# A nanobody interface on a BRCT domain-containing protein

A phenylalanine stands next to a leucine on one loop of the target, a BRCT domain-containing protein from Limosilactobacillus fermentum. Beyond that loop, the site spreads over largely hydrophobic strands and helices, with two glutamates among them. All structures and changes in binding described here come from computation, not experiment.

Target sequence: MKRTGLQLLAFSNEIVLFTGTLTGYTRSEAQQLVLTAGGRVLNYCSSTVTLLVVGVIDKGLFEPPTTHKLTWALTHEIKLIGEAEFKQLIQNS

Starting nanobody: QVQLVESGGGLVQAGGSLRLSCAASGSTSNIFVRGWYRQAPGKQRELVAAILRGGGPDYADSVKGRFTLSRDNAKNTVYLQMNSLKPEDTAVYYCNVNSFGSYWGQGTQVTVSS

Here is the predicted structure of the unmutated complex.
């Protein structure tokens, strides 16, 4: 029997941070999609962040300023996905 | 659902070379970033080198010019070529990939004697 009406939302239990430029979404659109899919959004690095969505980055991982969200996430066991994976999660929700 | 197998660590004299390998298996098609970290005793784990899908490798300043990250897509394997090794490179080296989750290898010891 198919479980209708009970489906895990794509971002259930995720606290999502964005960095870089998304080609398919404005920041506001991407954030709203996260909220609609059961997640929460932050605009700054925090130990509560669970997922970083990475758009186009034009600086190296170790270039100043060293407080890059991407470099921070890589050093703090934060899950990382690109825009393609974000689209997949949204499409599957 | 990604498994990582590391190899290539060991004991080497200062100035020597080692090549670390990290073979990935499982659901590897959505790996967005692959990297190597290291952790020396009593220190925090630090990122050594990483490569994002669609980009080139980047390196920490402490290893730039000495370490080279490369990949063999047919084998789903990344390599870290470590040349001109110094005692301060002594650490456990960990392979890490990110996809829809973060996945780590078991770690491999690199010891550089003076």
């Amino acid at each position: 029997m198919k479980r209708t009406g009970l489906q895990l939302l794509a971002f259930s239990n995720e606290i999502v941070l964005f960095t870089g430029t998304l080609t398919g979404y404005t920041r506001s659109e991407a954030q709203q999609l996260v909220l609609t899919a059961g997640g929460r959004v932050l605009n700054y690095c925090s130990s509560t962040v669970t997922l970083l969505v990475v758009g186009v980055i034009d600086k190296g991982l170790f270039e100043p300023p060293t407080t890059h969200k991407l470099t921070w996430a890589l050093t703090h066991e934060i899950k990382l996905i690109g825009e393609a994976e974000f689209k997949q999660l949204i499409q599957n929700s | 659902q990604v498994q990582l197998v590391e190899s290539g660590g060991g004991l080497v004299q200062a100035g020597g070379s080692l090549r670390l390998s990290c073979a990935a298996s499982g659901s590897t098609s959505n790996i967005f970033v692959r990297g190597w970290y290291r952790q020396a005793p009593g220190k925090q784990r630090e990122l050594v080198a990483a490569i994002l899908r669609g980009g080139g490798p980047d390196y920490a300043d402490s290893v730039k010019g000495r370490f080279t990250l490369s990949r063999d897509n047919a084998k789903n394997t990344v390599y870290l070529q470590m040349n001109s090794l110094k005692p301060e490179d002594t650490a456990v080296y960990y392979c890490n990939v990110n996809s829809f989750g973060s996945y780590w290898g078991q770690g491999t010891q690199v010891t550089v004697s003076s």

Residues are numbered sequentially along each chain, without an antibody numbering scheme. The loop pair is the target's Leu61 and Phe62, which the binder initially meets with Leu47, Leu52, Asp58 and Ala60. Every mutation is in the binder, and each candidate is built on and compared with the reference, the best design up to that point.

## The CDR1 and CDR2 face

Val33Leu/Tyr59Ile is predicted to weaken binding greatly. Val33, in CDR1, only grazes the target's Leu74 and Leu80, while Tyr59, in CDR2, brushes its Phe62. The candidate has no reliable bound structure, so neither mutation can be singled out, and the starting design remains the reference.

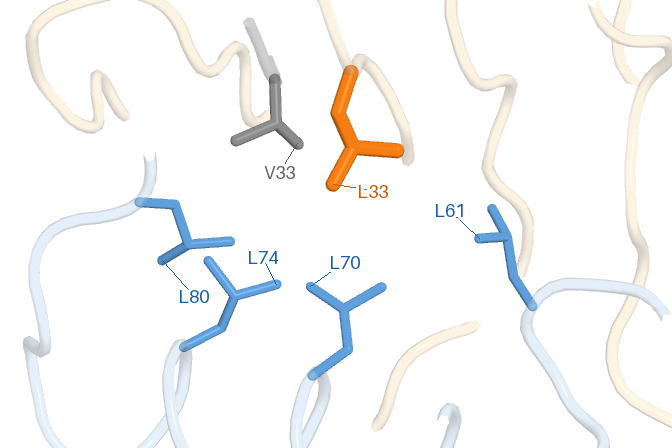
Val33Leu near target Leu61, Leu70, Leu74 and Leu80, with the old side chain gray, the new one orange and the target's residues blue. Throughout, dashed lines are the polar contacts of just the one model drawn; the text goes by what most predictions agree on, which may be fewer bonds.

For Ala50Lys/Arg53Lys, the computation gives much weaker binding. Within CDR2, Ala50 lies lightly against the target's Leu61 and Arg53 forms a salt bridge with its Glu85. No dependable complex emerges. Lysine may be too large and charged for the first position, or a poor substitute for arginine's forked tip at the second.

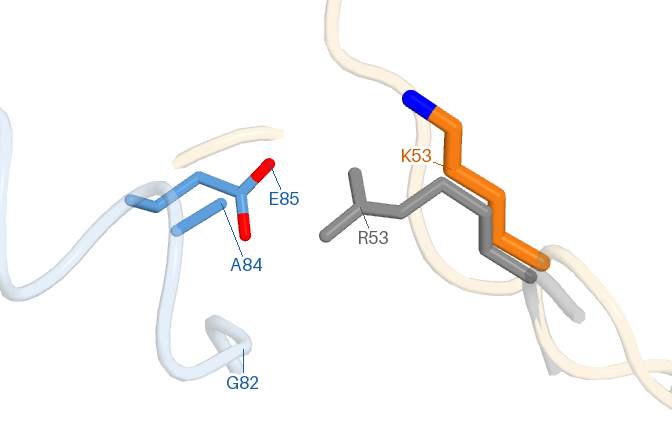
Arg53Lys, overlaid on the earlier design's pose, beside target Gly82, Ala84 and Glu85.

With Phe32Leu/Val33Phe installed, the nanobody is predicted to be a superior binder. Leu32 keeps the old phenylalanine's contacts with the target's Val54, Ile81 and Gly82 and adds Leu80, while Phe33 rests against Leu74, which valine scarcely reached. In CDR3, Asn98 gains a hydrogen bond to the backbone of target Ile78, and Phe100 exchanges target Gln88 for Ile81. Framework Tyr37 loses its hydrogen bond to Leu74, and Leu47 its packing there.

Shifting the aromatic ring along by one residue seems to fit this hydrophobic surface better, although the credit belongs to the pair. This candidate becomes the reference.

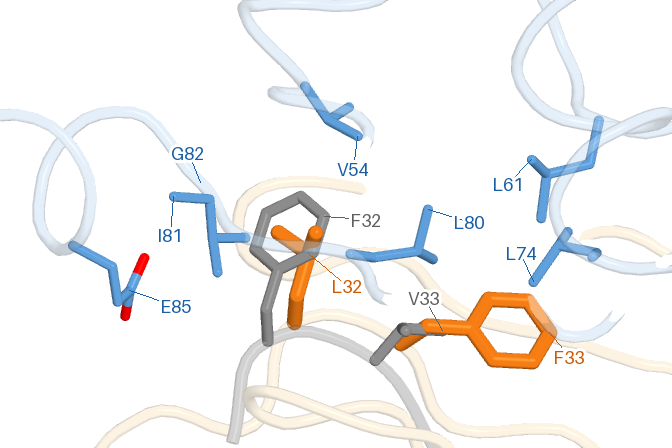
Phe32Leu/Val33Phe among target Val54, Leu61, Leu74, Leu80, Ile81, Gly82 and Glu85.

Ala50Ser is expected to weaken binding severely. Alanine makes only a glancing contact with the target's Leu61, yet adding one hydroxyl leaves no credible bound arrangement. Together with the lysine candidate, this suggests a position that accepts neither extra size nor polarity beside the leucine.

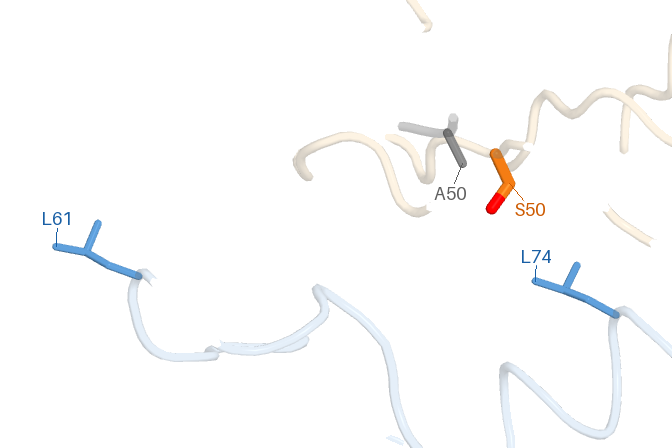
Ala50Ser beside target Leu61 and Leu74.

The predicted outlook for Phe33Trp is strongly negative. Phe33 lies against the target's Leu74, whereas the tryptophan candidate cannot be placed on the target with confidence. The double ring may exceed the available space.

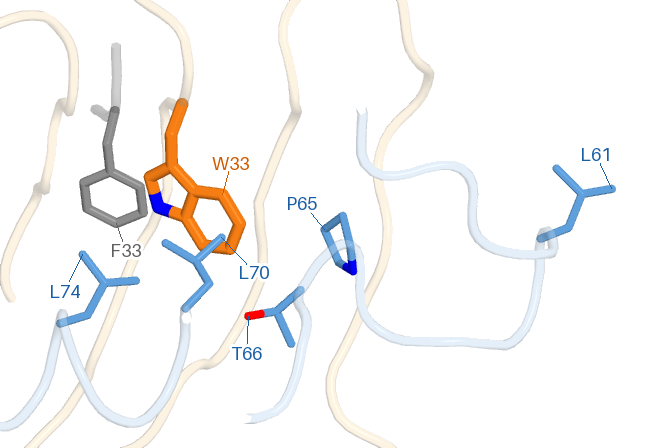
Phe33Trp near target Leu61, Pro65, Thr66, Leu70 and Leu74.

The binder is next changed by Arg53Ile, and a large impairment follows in the prediction. Isoleucine cannot form arginine's salt bridge with the target's Glu85, and no trustworthy complex is found. As the mutation is made alone, it points to the importance of a long, positively charged side chain here.

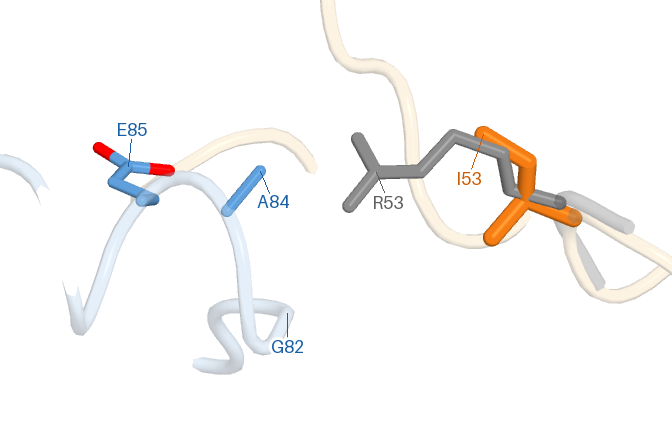
Arg53Ile beside target Gly82, Ala84 and Glu85.

What Phe33Tyr does to modelled binding is weaken it sharply. The ring that meets the target's Leu74 is retained, but the binding mode becomes uncertain. The added hydroxyl plausibly crowds the site or is buried without a partner.

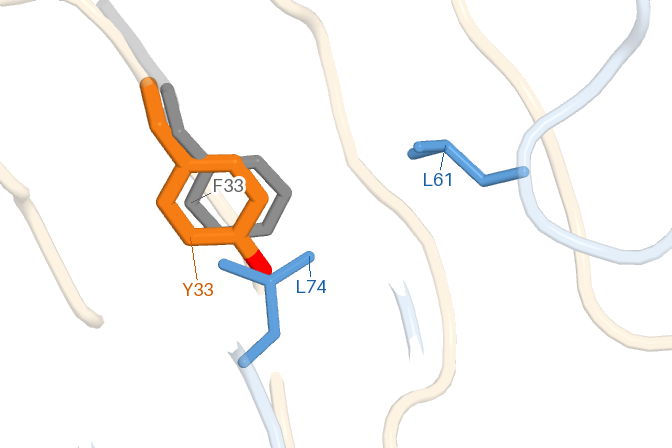
Phe33Tyr beside target Leu61 and Leu74.

Computed for Leu52Trp is a steep fall in binding. In the reference, this CDR2 leucine nestles among the target's Ile57, Leu61 and Leu70. Tryptophan yields no convincing complex, perhaps because a broad, rigid ring cannot settle between three branched side chains.

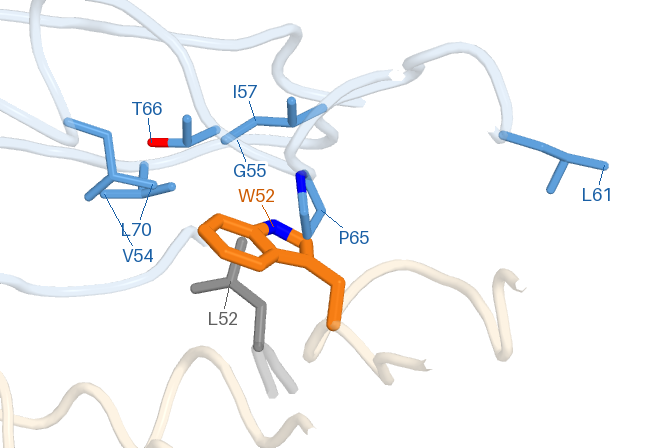
Leu52Trp among target Val54, Ile57, Leu61 and Leu70.

## The Leu80 strand and the Leu61 loop of the target

With Ser99Asp in place, the design is predicted to be an inferior binder. Serine and aspartate alike merely skim the target's Leu80 from CDR3, but neighbouring Asn98 loses its hydrogen bond to that residue's backbone. A new contact between binder Leu52 and target Val54 does not compensate. The charge may disturb the way CDR3 lies along the strand.

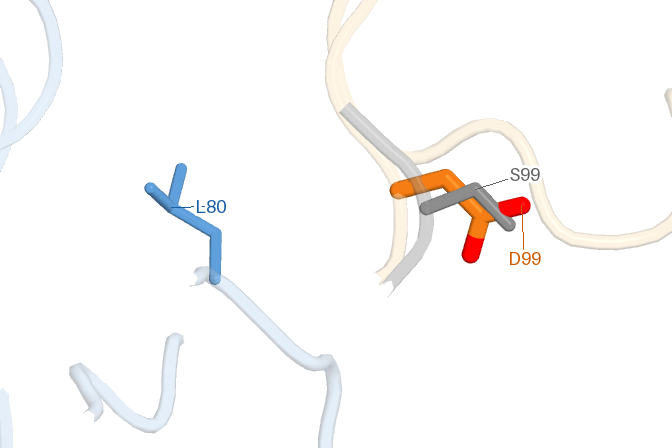
Ser99Asp beside target Leu80.

Leu52Thr is expected to reduce binding drastically. Leucine's packing against the target's Ile57, Leu61 and Leu70 gives way to an unresolved binding mode. Threonine is shorter and partly polar, and probably leaves this hydrophobic space underfilled.

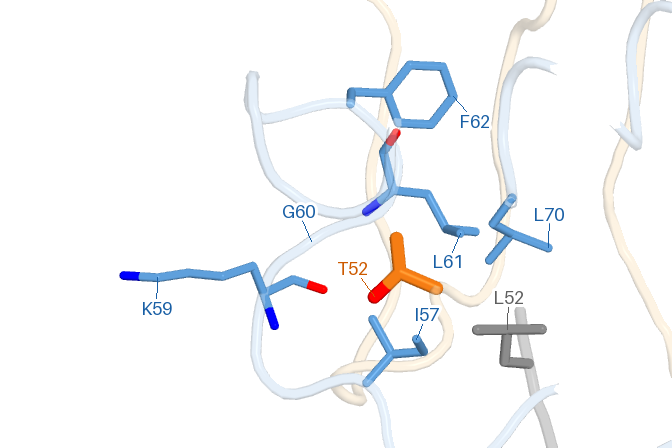
Leu52Thr, overlaid on the earlier design's pose, near target Ile57, Leu61, Phe62 and Leu70.

For Leu52Phe, the computed outlook is very unfavorable. The ring keeps the target's Leu61 and Leu70 but exchanges Ile57 for Val54, which in turn loses contact with binder Leu32. Phenylalanine may intrude on its neighbour, though these modest shifts do not fully explain so large a loss.

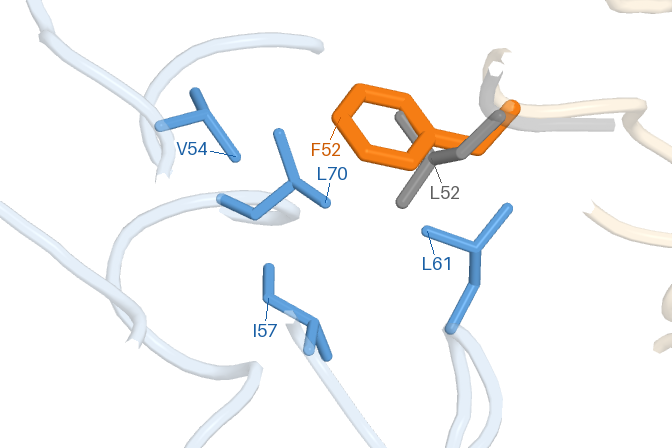
Leu52Phe among target Val54, Ile57, Leu61 and Leu70.

The binder is then changed by Tyr59Met/Ser99Ala, with essentially no net effect on predicted binding. Methionine brushes the target's Phe62 as tyrosine did, and alanine has no persistent contact where serine grazed Leu80. Neither original side chain appears essential, unless the two effects cancel. The reference is retained.

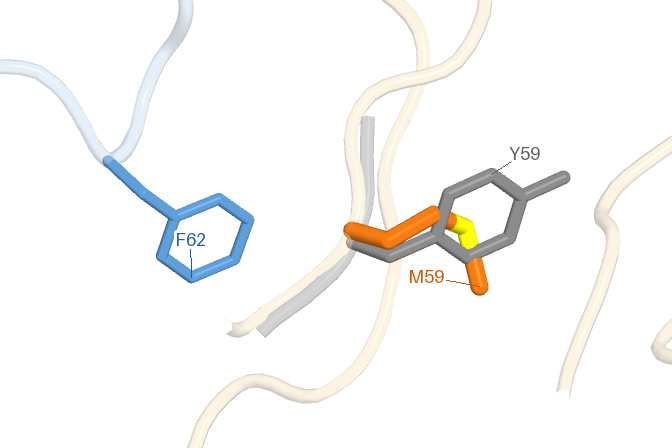
Tyr59Met beside target Phe62.

## CDR1 and the hydrophobic centre

Leu32Ile/Phe33Ala weakens binding in the model. Ile32 keeps the target's Leu80 and Ile81 but loses Val54 and Gly82, and Ala33 is only marginally in touch with Leu74 and Leu80. Binder Tyr37 regains its hydrogen bond to Leu74 and packs against it, but Asn98 loses its bonds to the backbone of both Ile78 and Leu80. Reduced coverage by CDR1 may unsettle CDR3, although the two mutations cannot be separated.

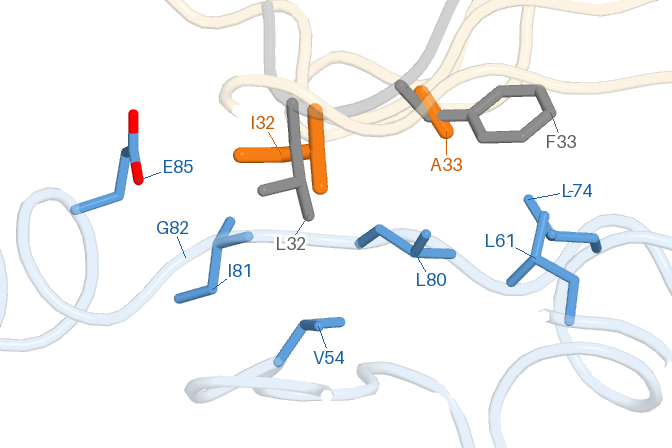
Leu32Ile/Phe33Ala among target Val54, Leu74, Leu80, Ile81 and Gly82.

For Phe33Met, the calculation returns weaker binding. Methionine still lies against the target's Leu74, yet binder Leu32 leaves Gly82 and Asn98 again loses both backbone hydrogen bonds. Touching Leu74 thus seems insufficient, and phenylalanine's rigid shape may also hold the surrounding interface in register.

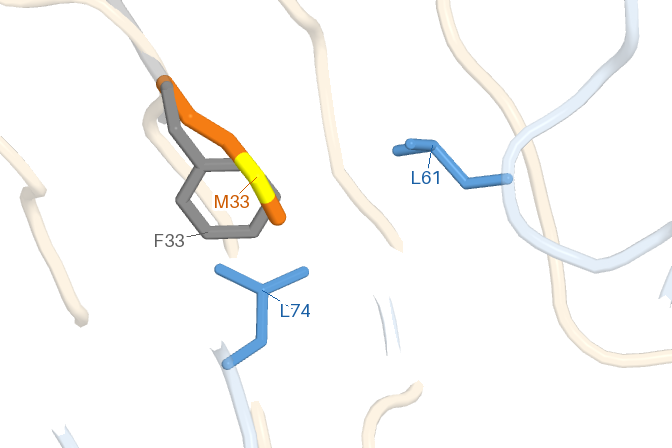
Phe33Met beside target Leu61 and Leu74.

## The CDR2 and CDR3 flanks

With Leu52Tyr/Phe100Glu installed, the nanobody is predicted to be a far poorer binder. Leu52 occupies the target's Ile57, Leu61 and Leu70 cluster, while Phe100 covers its Ile81 and Glu85 and shares a main-chain hydrogen bond with Leu80. No reliable complex remains. Other rings at position 52 already fare badly, so repulsion between Glu100 and the target's Glu85 is plausible but unproven.

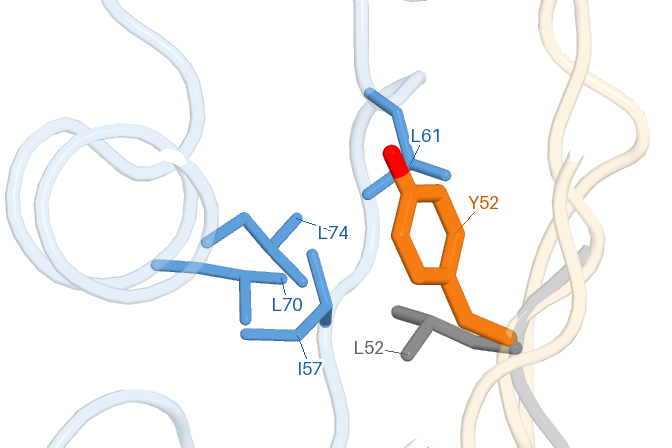
Leu52Tyr, overlaid on the earlier design's pose, near target Ile57, Leu61, Leu70 and Leu74.

Arg53His/Asp58Glu is expected to weaken binding markedly. Arg53 pairs with the target's Glu85, and Asp58 fits against its Gly60, Leu61 and Phe62, hydrogen bonding to the Leu61 backbone. The candidate has no well-defined placement. Histidine is short and mostly neutral, and glutamate may overreach the loop, so either could be responsible.

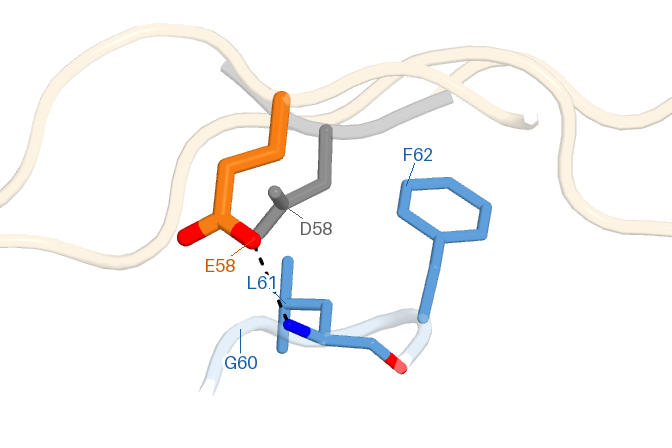
Asp58Glu beside target Gly60, Leu61 and Phe62.

The modelled outlook for Leu52Phe/Tyr59Ile is strongly negative. Leu52 sits in the target's Ile57, Leu61 and Leu70 cluster and Tyr59 grazes its Phe62, but the double mutant gives no dependable structure to compare. Leu52Phe alone is already very damaging, so little can be concluded about the isoleucine.

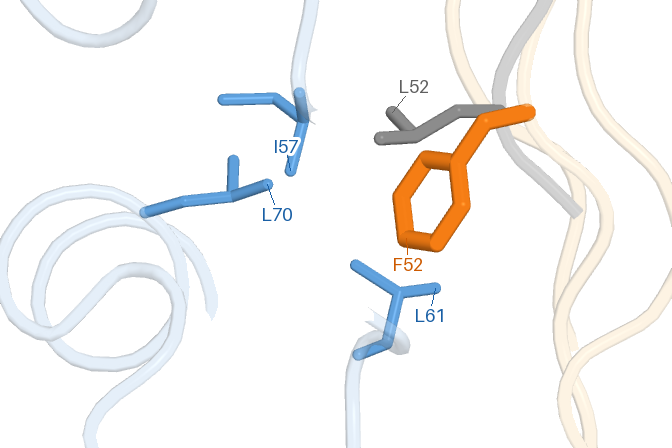
Leu52Phe, overlaid on the earlier design's pose, near target Ile57, Leu61 and Leu70.

The binder is changed by Ser102Pro, and the predicted consequence is a large enhancement. Serine at this CDR3 position hardly reaches the target's Glu77, whereas proline packs against it. Proline also restricts the backbone and may steady the loop carrying Asn98 and Phe100, since one added contact seems a small basis for such a gain. This candidate becomes the reference.

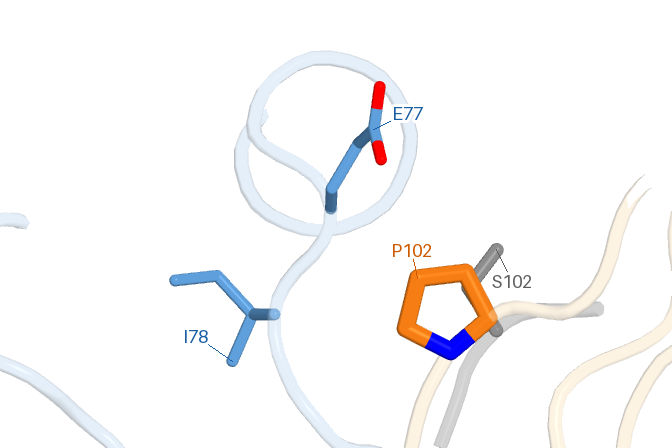
Ser102Pro beside target Glu77 and Ile78.

## What the site asks of a binder

The best design overall carries Phe32Leu/Val33Phe/Ser102Pro. Its interface is modelled with confidence, and it is predicted to bind far better than the starting nanobody.

Final nanobody: QVQLVESGGGLVQAGGSLRLSCAASGSTSNILFRGWYRQAPGKQRELVAAILRGGGPDYADSVKGRFTLSRDNAKNTVYLQMNSLKPEDTAVYYCNVNSFGPYWGQGTQVTVSS

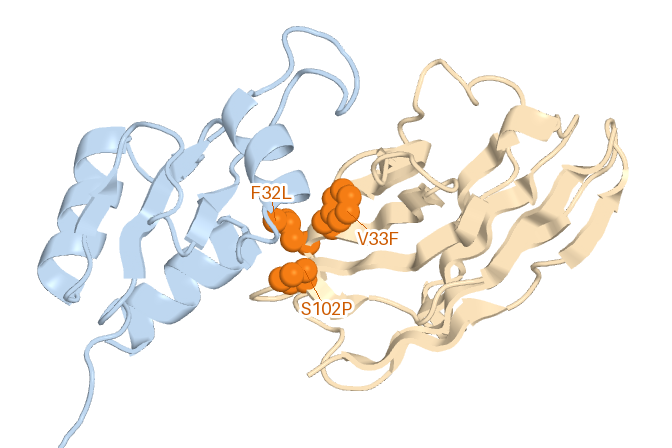
The final complex, with the target pale blue, the binder pale orange and the side chains that differ from the start as orange spheres.

The predictions favor closely fitted hydrophobic side chains at the centre: binder Leu32 over the target's Val54, Leu80, Ile81 and Gly82, Phe33 against its Leu74, and Leu52 against its Leu70. Around these, they favor Arg53 paired with the target's Glu85, a small nonpolar residue at position 50, and proline at position 102 against the target's Glu77.

The best model also has Asn98 bonded to the backbone of target Ile78 and Leu80, and Phe100 lying on target Ile81 and Glu85. On the other flank, Asp58 bonds to the backbone of target Leu61, while Leu47 and Ala60 meet target Phe62. None of these binder residues is mutated alone, so their value is inferred from their contacts.

The predictions argue against tryptophan, tyrosine or methionine at binder position 33, aromatic rings or threonine at 52, serine at 50, aspartate at 99, and loss of the arginine at 53. Methionine at 59 and alanine at 99 are tolerated together. Throughout, greater hydrophobic bulk is no substitute for shape, and the predictions favor side chains that fill their space while preserving the hydrogen bonds between CDR3 and the target's backbone.